Side-chain swaps in a nanobody against a phage repressor protein

The target was a phage repressor protein from Halococcus.

Target sequence: MDYPILQFLADLDGYWIKPASMCLNLPYGRQAVASHCATLAEHGLVERHTDVAAYRIVEKGRAYLQNELSVEDLRETSDENDKDEDEDGDESG

Starting nanobody, numbered sequentially along the chain: QVQLVESGGGLVQAGGSLRLSCAASGSLSSFGIMGWYRQAPGKERELVAAIDYDGRTDYADSVKGRFTISRDNAKNTVYLQMNSLKPEDTAVYYCNFDDDIIPPTGEPAPEYWGKGTPVTVSS

Predicted structure:
């Protein structure tokens, strides 16, 4: 859930987005999106607006998203000869 | 300043239908998410249906296939067609308008709520 939320906010960089709008564009319930946005804000990955429950991505969140993508990309390249990936393997599954 | 006025509530037998309307008075400078929420006695307010400027909709699982939200942007009005009503649909229904995307340098508009329209579904 965190990854799709961060990517959605990164695509609308600079804008403040409410969970209601996110849940219209992501396959998650409104309560779940709101709870995860609050958690992301507590960890400094997004910023909550001072007056309303609206969020935007900040530099730490962008760095987290980019680092996760880079790790995933390198891992998948290393495992490219494994066609029958285990579900419990690292990013082979 | 925006005021939301609900209408169309009332008493109906199970299996019946009602159409709720919510008209916005005042100027809506930009379109946001309009929606219907409901609150039964002793329960928390819950989303029933929402519709954005482009017509994308979201429904509570309990009303999918029975309720239809629609929007007339020219009249600043949102409708809720409620079919196949059940006693568990009994609640006060509230209209809501909320700007869902705030520009980087803009201030958020306040969220607007109607006063509610009661719906009672008898068996």
């Amino acid at each position: 859930m965190d990854y799709p939320i961060l990517q959605f906010l990164a695509d609308l960089d600079g804008y403040w987005i409410k969970p209601a709008s996110m849940c219209l564009n992501l396959p998650y319930g409104r309560q779940a999106v709101a709870s995860h946005c609050a958690t992301l804000a507590e960890h400094g990955l997004v910023e909550r607006h001072t007056d309303v429950a609206a969020y935007r991505i900040v530099e730490k969140g962008r760095a987290y998203l980019q680092n996760e993508l880079s790790v995933e990309d390198l891992r998948e390249t290393s495992d490219e000869n494994d066609k029958d990936e285990d579900e419990d393997g690292d990013e082979s599954g | 300043q925006v005021q939301l006025v609900e209408s169309g509530g009332g008493l109906v037998q199970a299996g019946g239908s009602l159409r709720l309307s919510c008209a916005a008075s005042g100027s809506l400078s930009s379109f946001g998410i309009m929606g219907w929420y409901r609150q039964a006695p002793g329960k928390e307010r819950e989303l029933v249906a929402a519709i954005d400027y482009d017509g994308r909709t979201d429904y509570a699982d309990s009303v999918k296939g029975r309720f239809t939200i629609s929007r007339d942007n020219a009249k600043n009005t949102v409708y809720l067609q409620m079919n196949s009503l059940k006693p568990e649909d009994t609640a006060v229904y509230y209209c809501n308008f909320d700007d869902d995307i705030i520009p980087p340098t803009g201030e958020p508009a306040p969220e607007y709520w109607g006063k509610g329209t009661p719906v009672t579904v008898s068996s």

Each change's effect on binding was assessed by calculation, so all structures and outcomes are predictions rather than measurements.

The first variant, D99E in the nanobody's CDR3, was expected to help. The starting design could not be placed reliably on the target, whereas this variant could, with E99 just grazing target K18. So slight a contact did not explain the gain. The variant became the reference, the design to which further swaps were applied and compared.

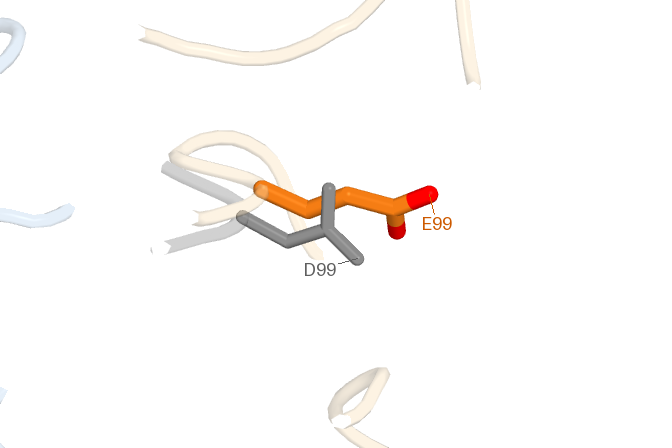
The D99E swap, with no target residue near enough to draw; close-ups show the old side chain in gray, the new in orange and target residues in blue. Only one of the repeated predictions is pictured each time, with dashes for its possible hydrogen bonds; the text follows the consensus of the predictions, so the two can differ.

R56L+D58F, both in CDR2, was predicted to destabilize the complex severely. In the reference, nanobody R56 lay against target N25 and hydrogen-bonded to it, while D58 brushed target C23 and L24. With two charged side chains made hydrophobic, no dependable binding arrangement emerged, and neither swap could be singled out.

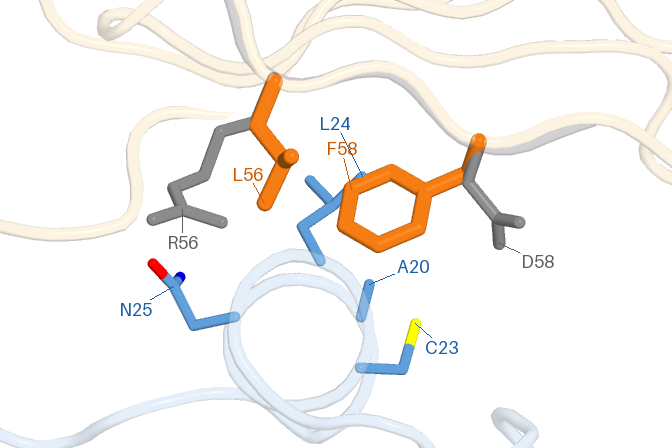
R56L+D58F laid onto the earlier design's pose, beside target A20, C23, L24 and N25.

Predicted affinity increased with S30R+D100P. Nanobody position 30, in CDR1, made no lasting contact before or after. In CDR3, P100 kept the aspartate's backbone hydrogen bond with target K18 and its packing against target S21, but gave up a hydrogen bond to that serine. Elsewhere, framework Y37 gained a hydrogen bond to target R30, and the backbone of nanobody G106 lost one to target H49. Proline may have stiffened the loop usefully, although the swaps could not be separated here. Both entered the reference.

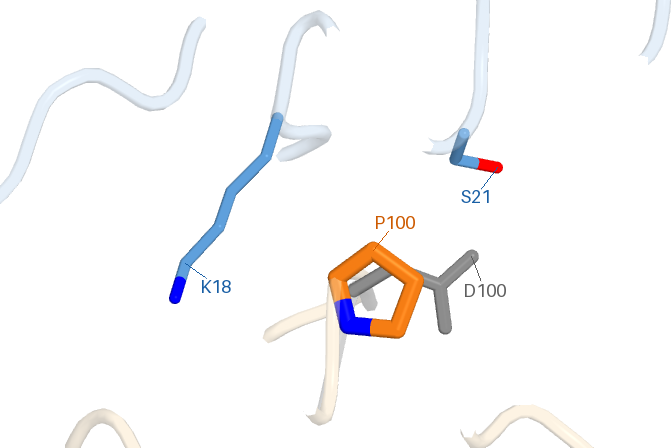
D100P beside target K18 and S21.

R56L on its own left predicted affinity essentially unchanged. Leucine retained the arginine's contact with target L24 but lost the packing and hydrogen bond with target N25, while nanobody D98 came to rest against target K18. The N25 bond thus seemed dispensable, which cast suspicion on D58F in the earlier pair. The reference kept its arginine.

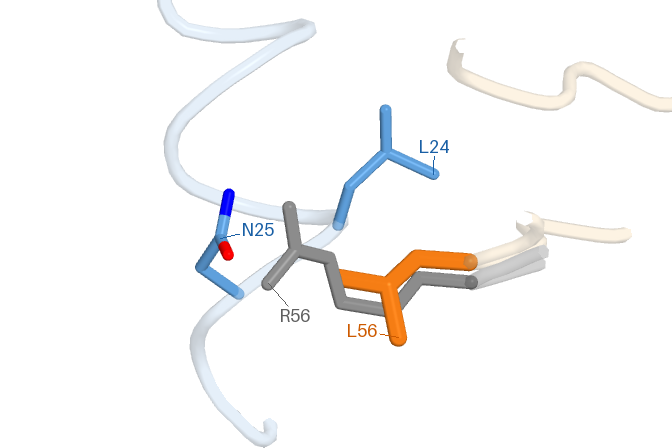
R56L beside target L24 and N25.

D58P+P108T was expected to reduce affinity sharply. Nanobody D58 had lain at the fringe of target C23, L24 and R30, and P108 in CDR3 had rested against target H49 and V52. The variant had no reliable placement. A proline may have distorted the strand at 58, or threonine may have fitted poorly at 108.

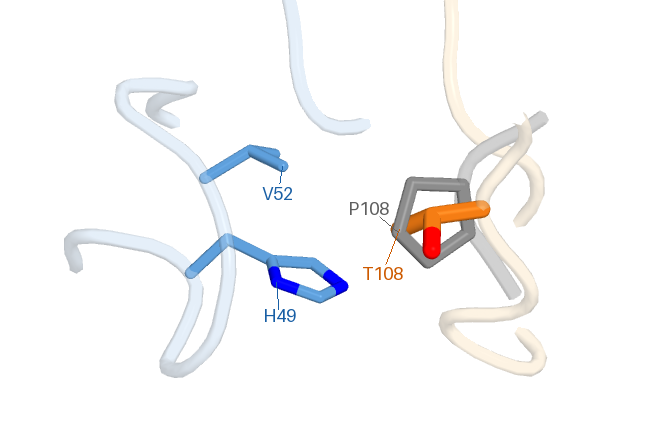
P108T beside target H49 and V52.

For P100D+P104R, predicted affinity decreased steeply. The two CDR3 prolines had served different sites, P100 at target K18 and S21, and P104 at target G14 and Y15. Without them, the model found no convincing complex. Greater loop flexibility was a plausible cause, as was the introduction of charges at close contacts.

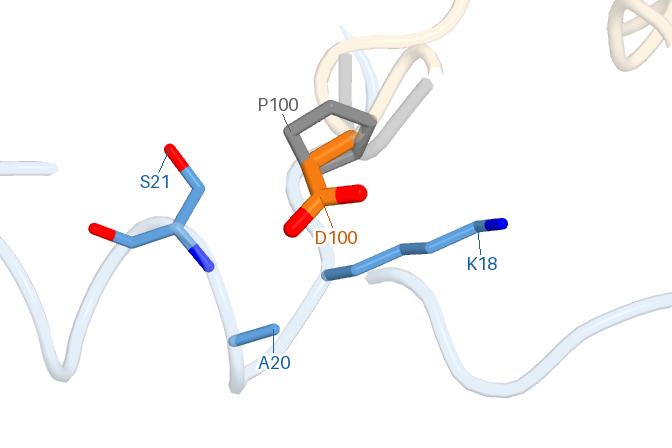
P100D beside target K18, A20 and S21.

F31N, in CDR1, was predicted to stabilize the complex. Neither phenylalanine nor asparagine touched the target consistently, so the contacts offered no explanation. The swap was carried into the reference.

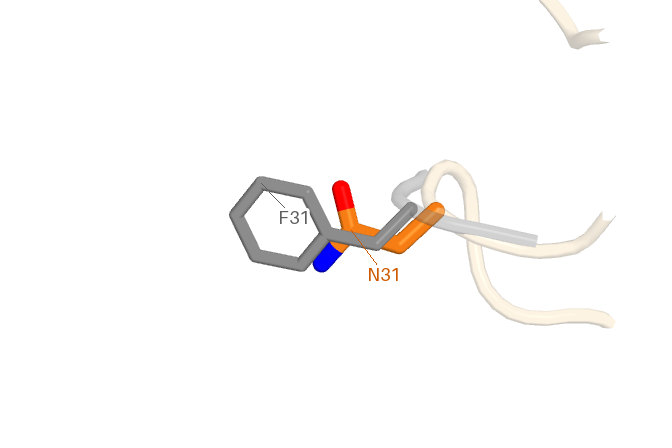
F31N, with no target residue near enough to draw.

D98N was expected to hurt. The CDR3 aspartate had formed a salt bridge with target K18, and asparagine made only a hydrogen bond to it. Because the two side chains are nearly the same size, the loss pointed to the value of a negative charge opposite this lysine.

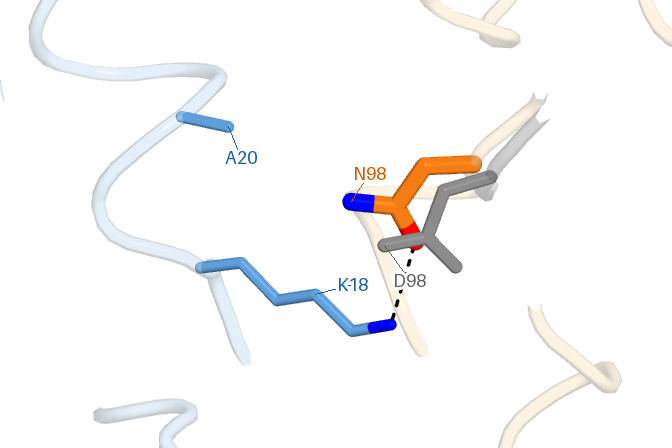
D98N beside target K18 and A20.

Predicted affinity fell when P100D was made alone. Aspartate preserved the backbone bond with target K18 and the packing against target S21, and even added packing against K18 and a hydrogen bond to the S21 backbone. These extra contacts did not pay off, suggesting that proline's advantage lay in restraining the loop or in avoiding a charge at a close contact.

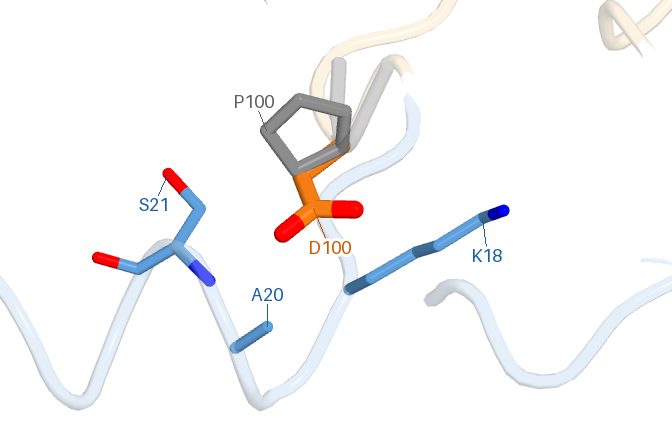
P100D beside target K18, A20 and S21.

The CDR2 swap D58S was expected to reduce affinity. In the current reference, D58 sat against target C23 and formed a salt bridge with target R30. Serine only skimmed target C23 and L24, and nanobody R56 lost its contact with L24 as well. A short, neutral side chain apparently could not replace the charge pair.

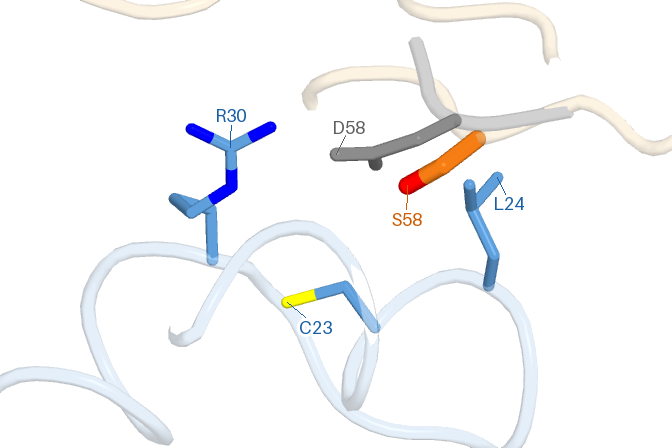
D58S beside target C23, L24 and R30.

R56L+T105D was expected to enhance affinity. Leucine lay against target L24 as arginine had, a natural pairing of two aliphatic side chains, while CDR3 position 105 had no persistent contact in either form. The earlier neutral result for R56L hinted at a role for T105D, but that swap was never tested alone and the contacts did not account for the gain. Both were kept in the new reference.

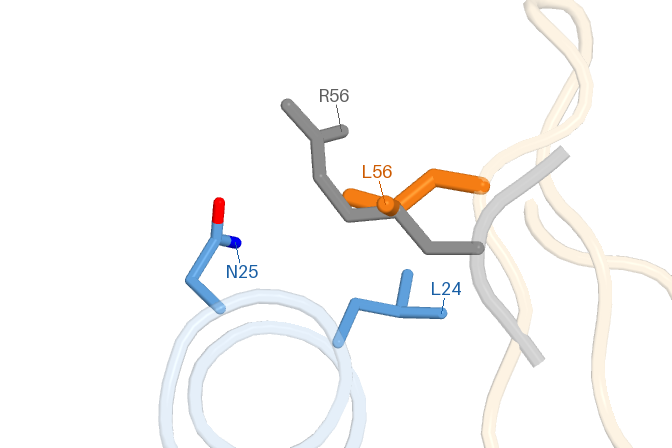
R56L beside target L24 and N25.

L56R+I101A was predicted to destabilize the complex. The restored arginine still met target L24 and hydrogen-bonded to target N25. In CDR3, however, isoleucine's packing against target Y15 and I17 gave way to alanine's glancing contacts with Y15, W16 and I17, and nanobody Y37 lost its bond to target R30. Since position 56 had tolerated either residue, reduced hydrophobic burial at 101 was the likelier cause.

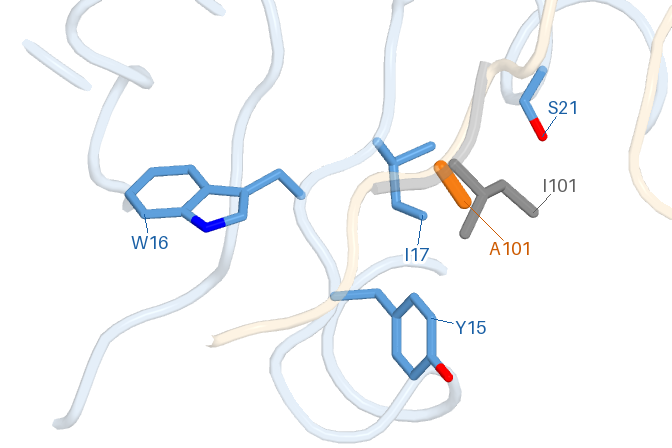
I101A beside target Y15, W16, I17 and S21.

With D58G, predicted affinity decreased greatly. The salt bridge to target R30 disappeared, leaving glycine in marginal contact with target L24. New packing of nanobody I33 against target S21, and of P100 against target K18, did not compensate. As with serine, the missing charge was probably costly, and glycine may also have loosened the backbone.

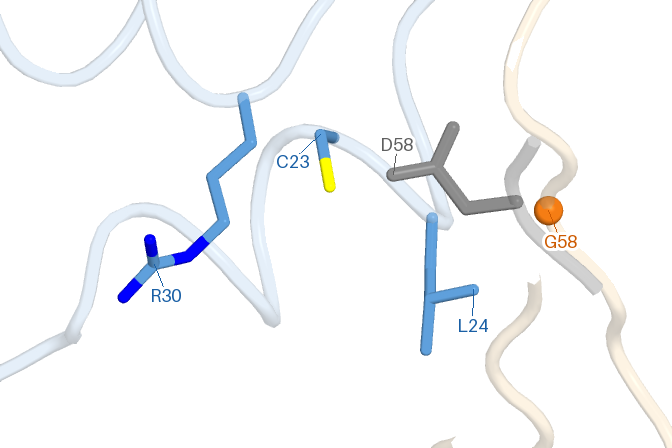
D58G beside target C23, L24 and R30.

P103Y, in CDR3, was expected to hurt considerably. Proline had only brushed target Y15 and W16, whereas tyrosine made fuller contact with Y15. The contacts alone did not explain the loss, and proline may have mattered mainly by shaping the loop for its neighbors.

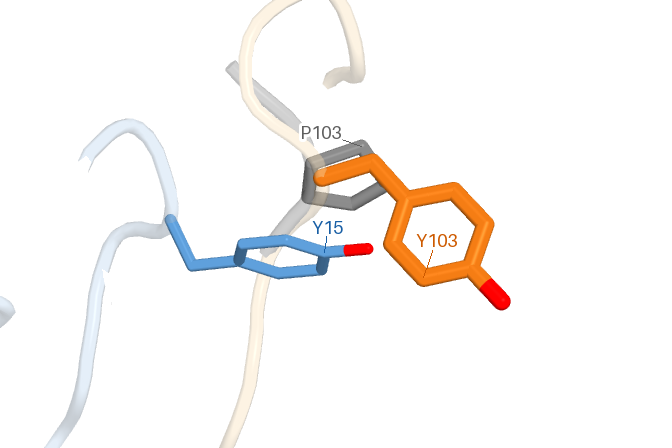
P103Y beside target Y15.

The pair L56I+D58M was predicted to destabilize the complex strongly. The reference had held target L24 through L56 and target R30 through D58, but the variant could not be positioned with any certainty. Methionine cannot form a salt bridge, so the result fitted the other losses at 58, although isoleucine's branching may have contributed.

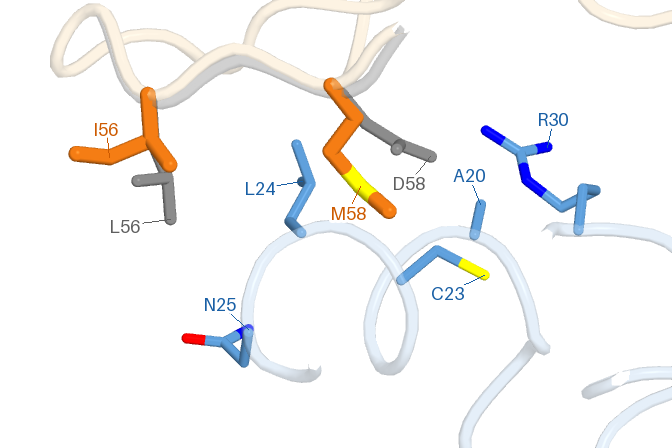
L56I+D58M laid onto the earlier design's pose, beside target A20, C23, L24, N25 and R30.

A large drop in predicted affinity followed L56W. Where leucine had nestled against target L24, tryptophan merely grazed L24 and N25. Nanobody I33 gained contact with target S21, while D58 met L24 and lost its salt bridge with target R30. The rigid indole seemed too bulky for a site that accepted leucine or flexible arginine.

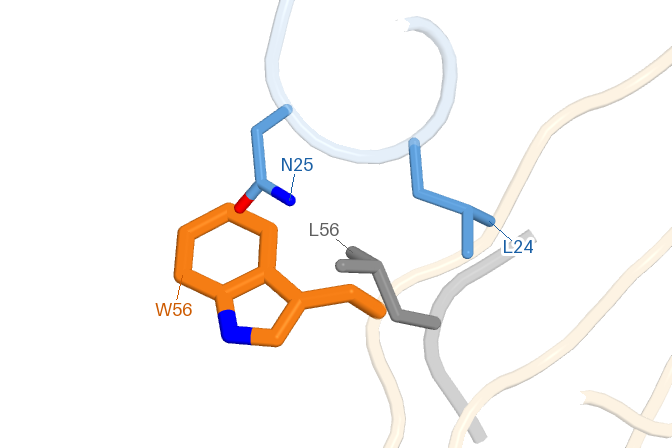
L56W beside target L24 and N25.

D98F was expected to reduce affinity. Phenylalanine still lay against target K18 and also reached target A20, but the salt bridge was gone. Together with D98N, this suggested that neither a hydrogen bond nor added nonpolar contact could stand in for the charge.

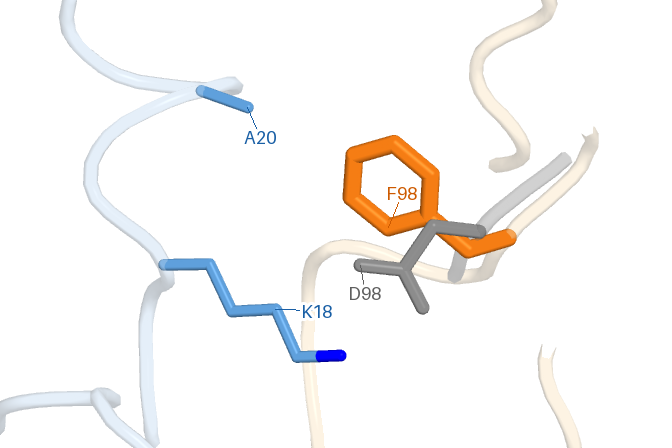
D98F beside target K18 and A20.

Predicted affinity also decreased with P104F. Proline had rested against target G14 and Y15, with a backbone hydrogen bond to target W16. Phenylalanine kept that bond, added a backbone bond with G14, and lay against target G14, W16 and R56, but no longer against Y15. Losing the Y15 contact or proline's rigidity may have outweighed the additions.

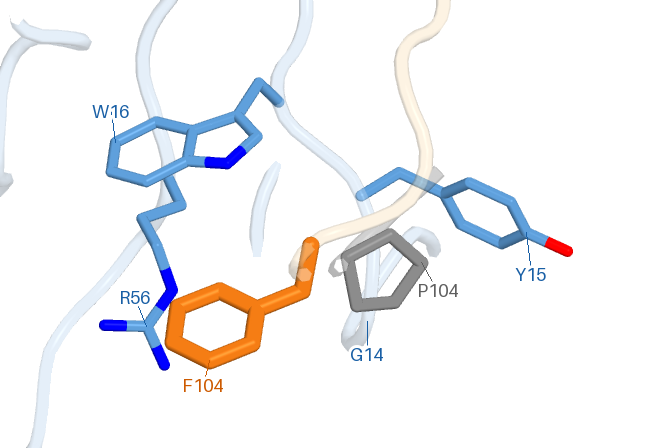
P104F beside target G14, Y15, W16 and R56.

The best design overall was the reference established by R56L+T105D, carrying S30R+F31N+R56L+D99E+D100P+T105D. Its predicted affinity was far higher than that of the starting nanobody, although its modelled interface was only moderately certain.

Final nanobody: QVQLVESGGGLVQAGGSLRLSCAASGSLSRNGIMGWYRQAPGKERELVAAIDYDGLTDYADSVKGRFTISRDNAKNTVYLQMNSLKPEDTAVYYCNFDEPIIPPDGEPAPEYWGKGTPVTVSS

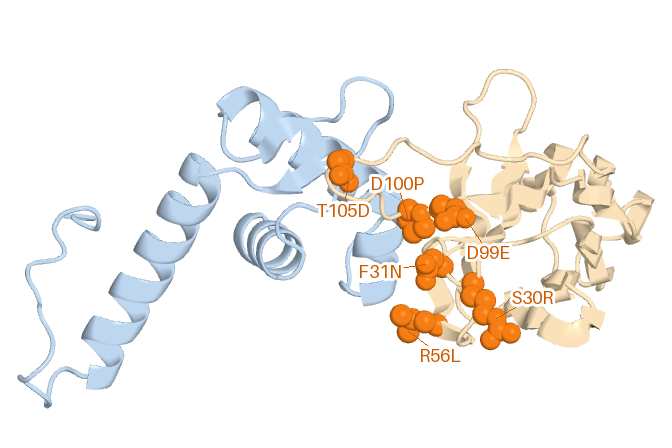
The final complex, with the target in pale blue, the nanobody in pale orange and side chains that differ from the start as orange spheres.

Against this target, the predictions favored two charge pairs: nanobody D98 with target K18, and nanobody D58 with target R30, which also met framework Y37 and L47. Every replacement of either aspartate, alone or in a pair, was expected to hurt. At the target's helix, nanobody I33 covered A20 and L24, with D52 and L56 also against L24. Position 56 suited leucine or arginine, but not tryptophan.

The predictions also favored a proline-rich, hydrophobic CDR3 along target residues 14 to 18. Nanobody P100 and I102 made backbone bonds with target K18 and W16, I101 supplied aliphatic bulk against target Y15 and I17, and P104 covered target G14 and Y15. Farther along, P108 met target H49 and V52, though it was never changed alone. The swaps to avoid were those that removed either salt-bridging aspartate, probably those that shrank I101, and those that replaced the prolines at 100, 103 or 104, even when the new side chain made more contact.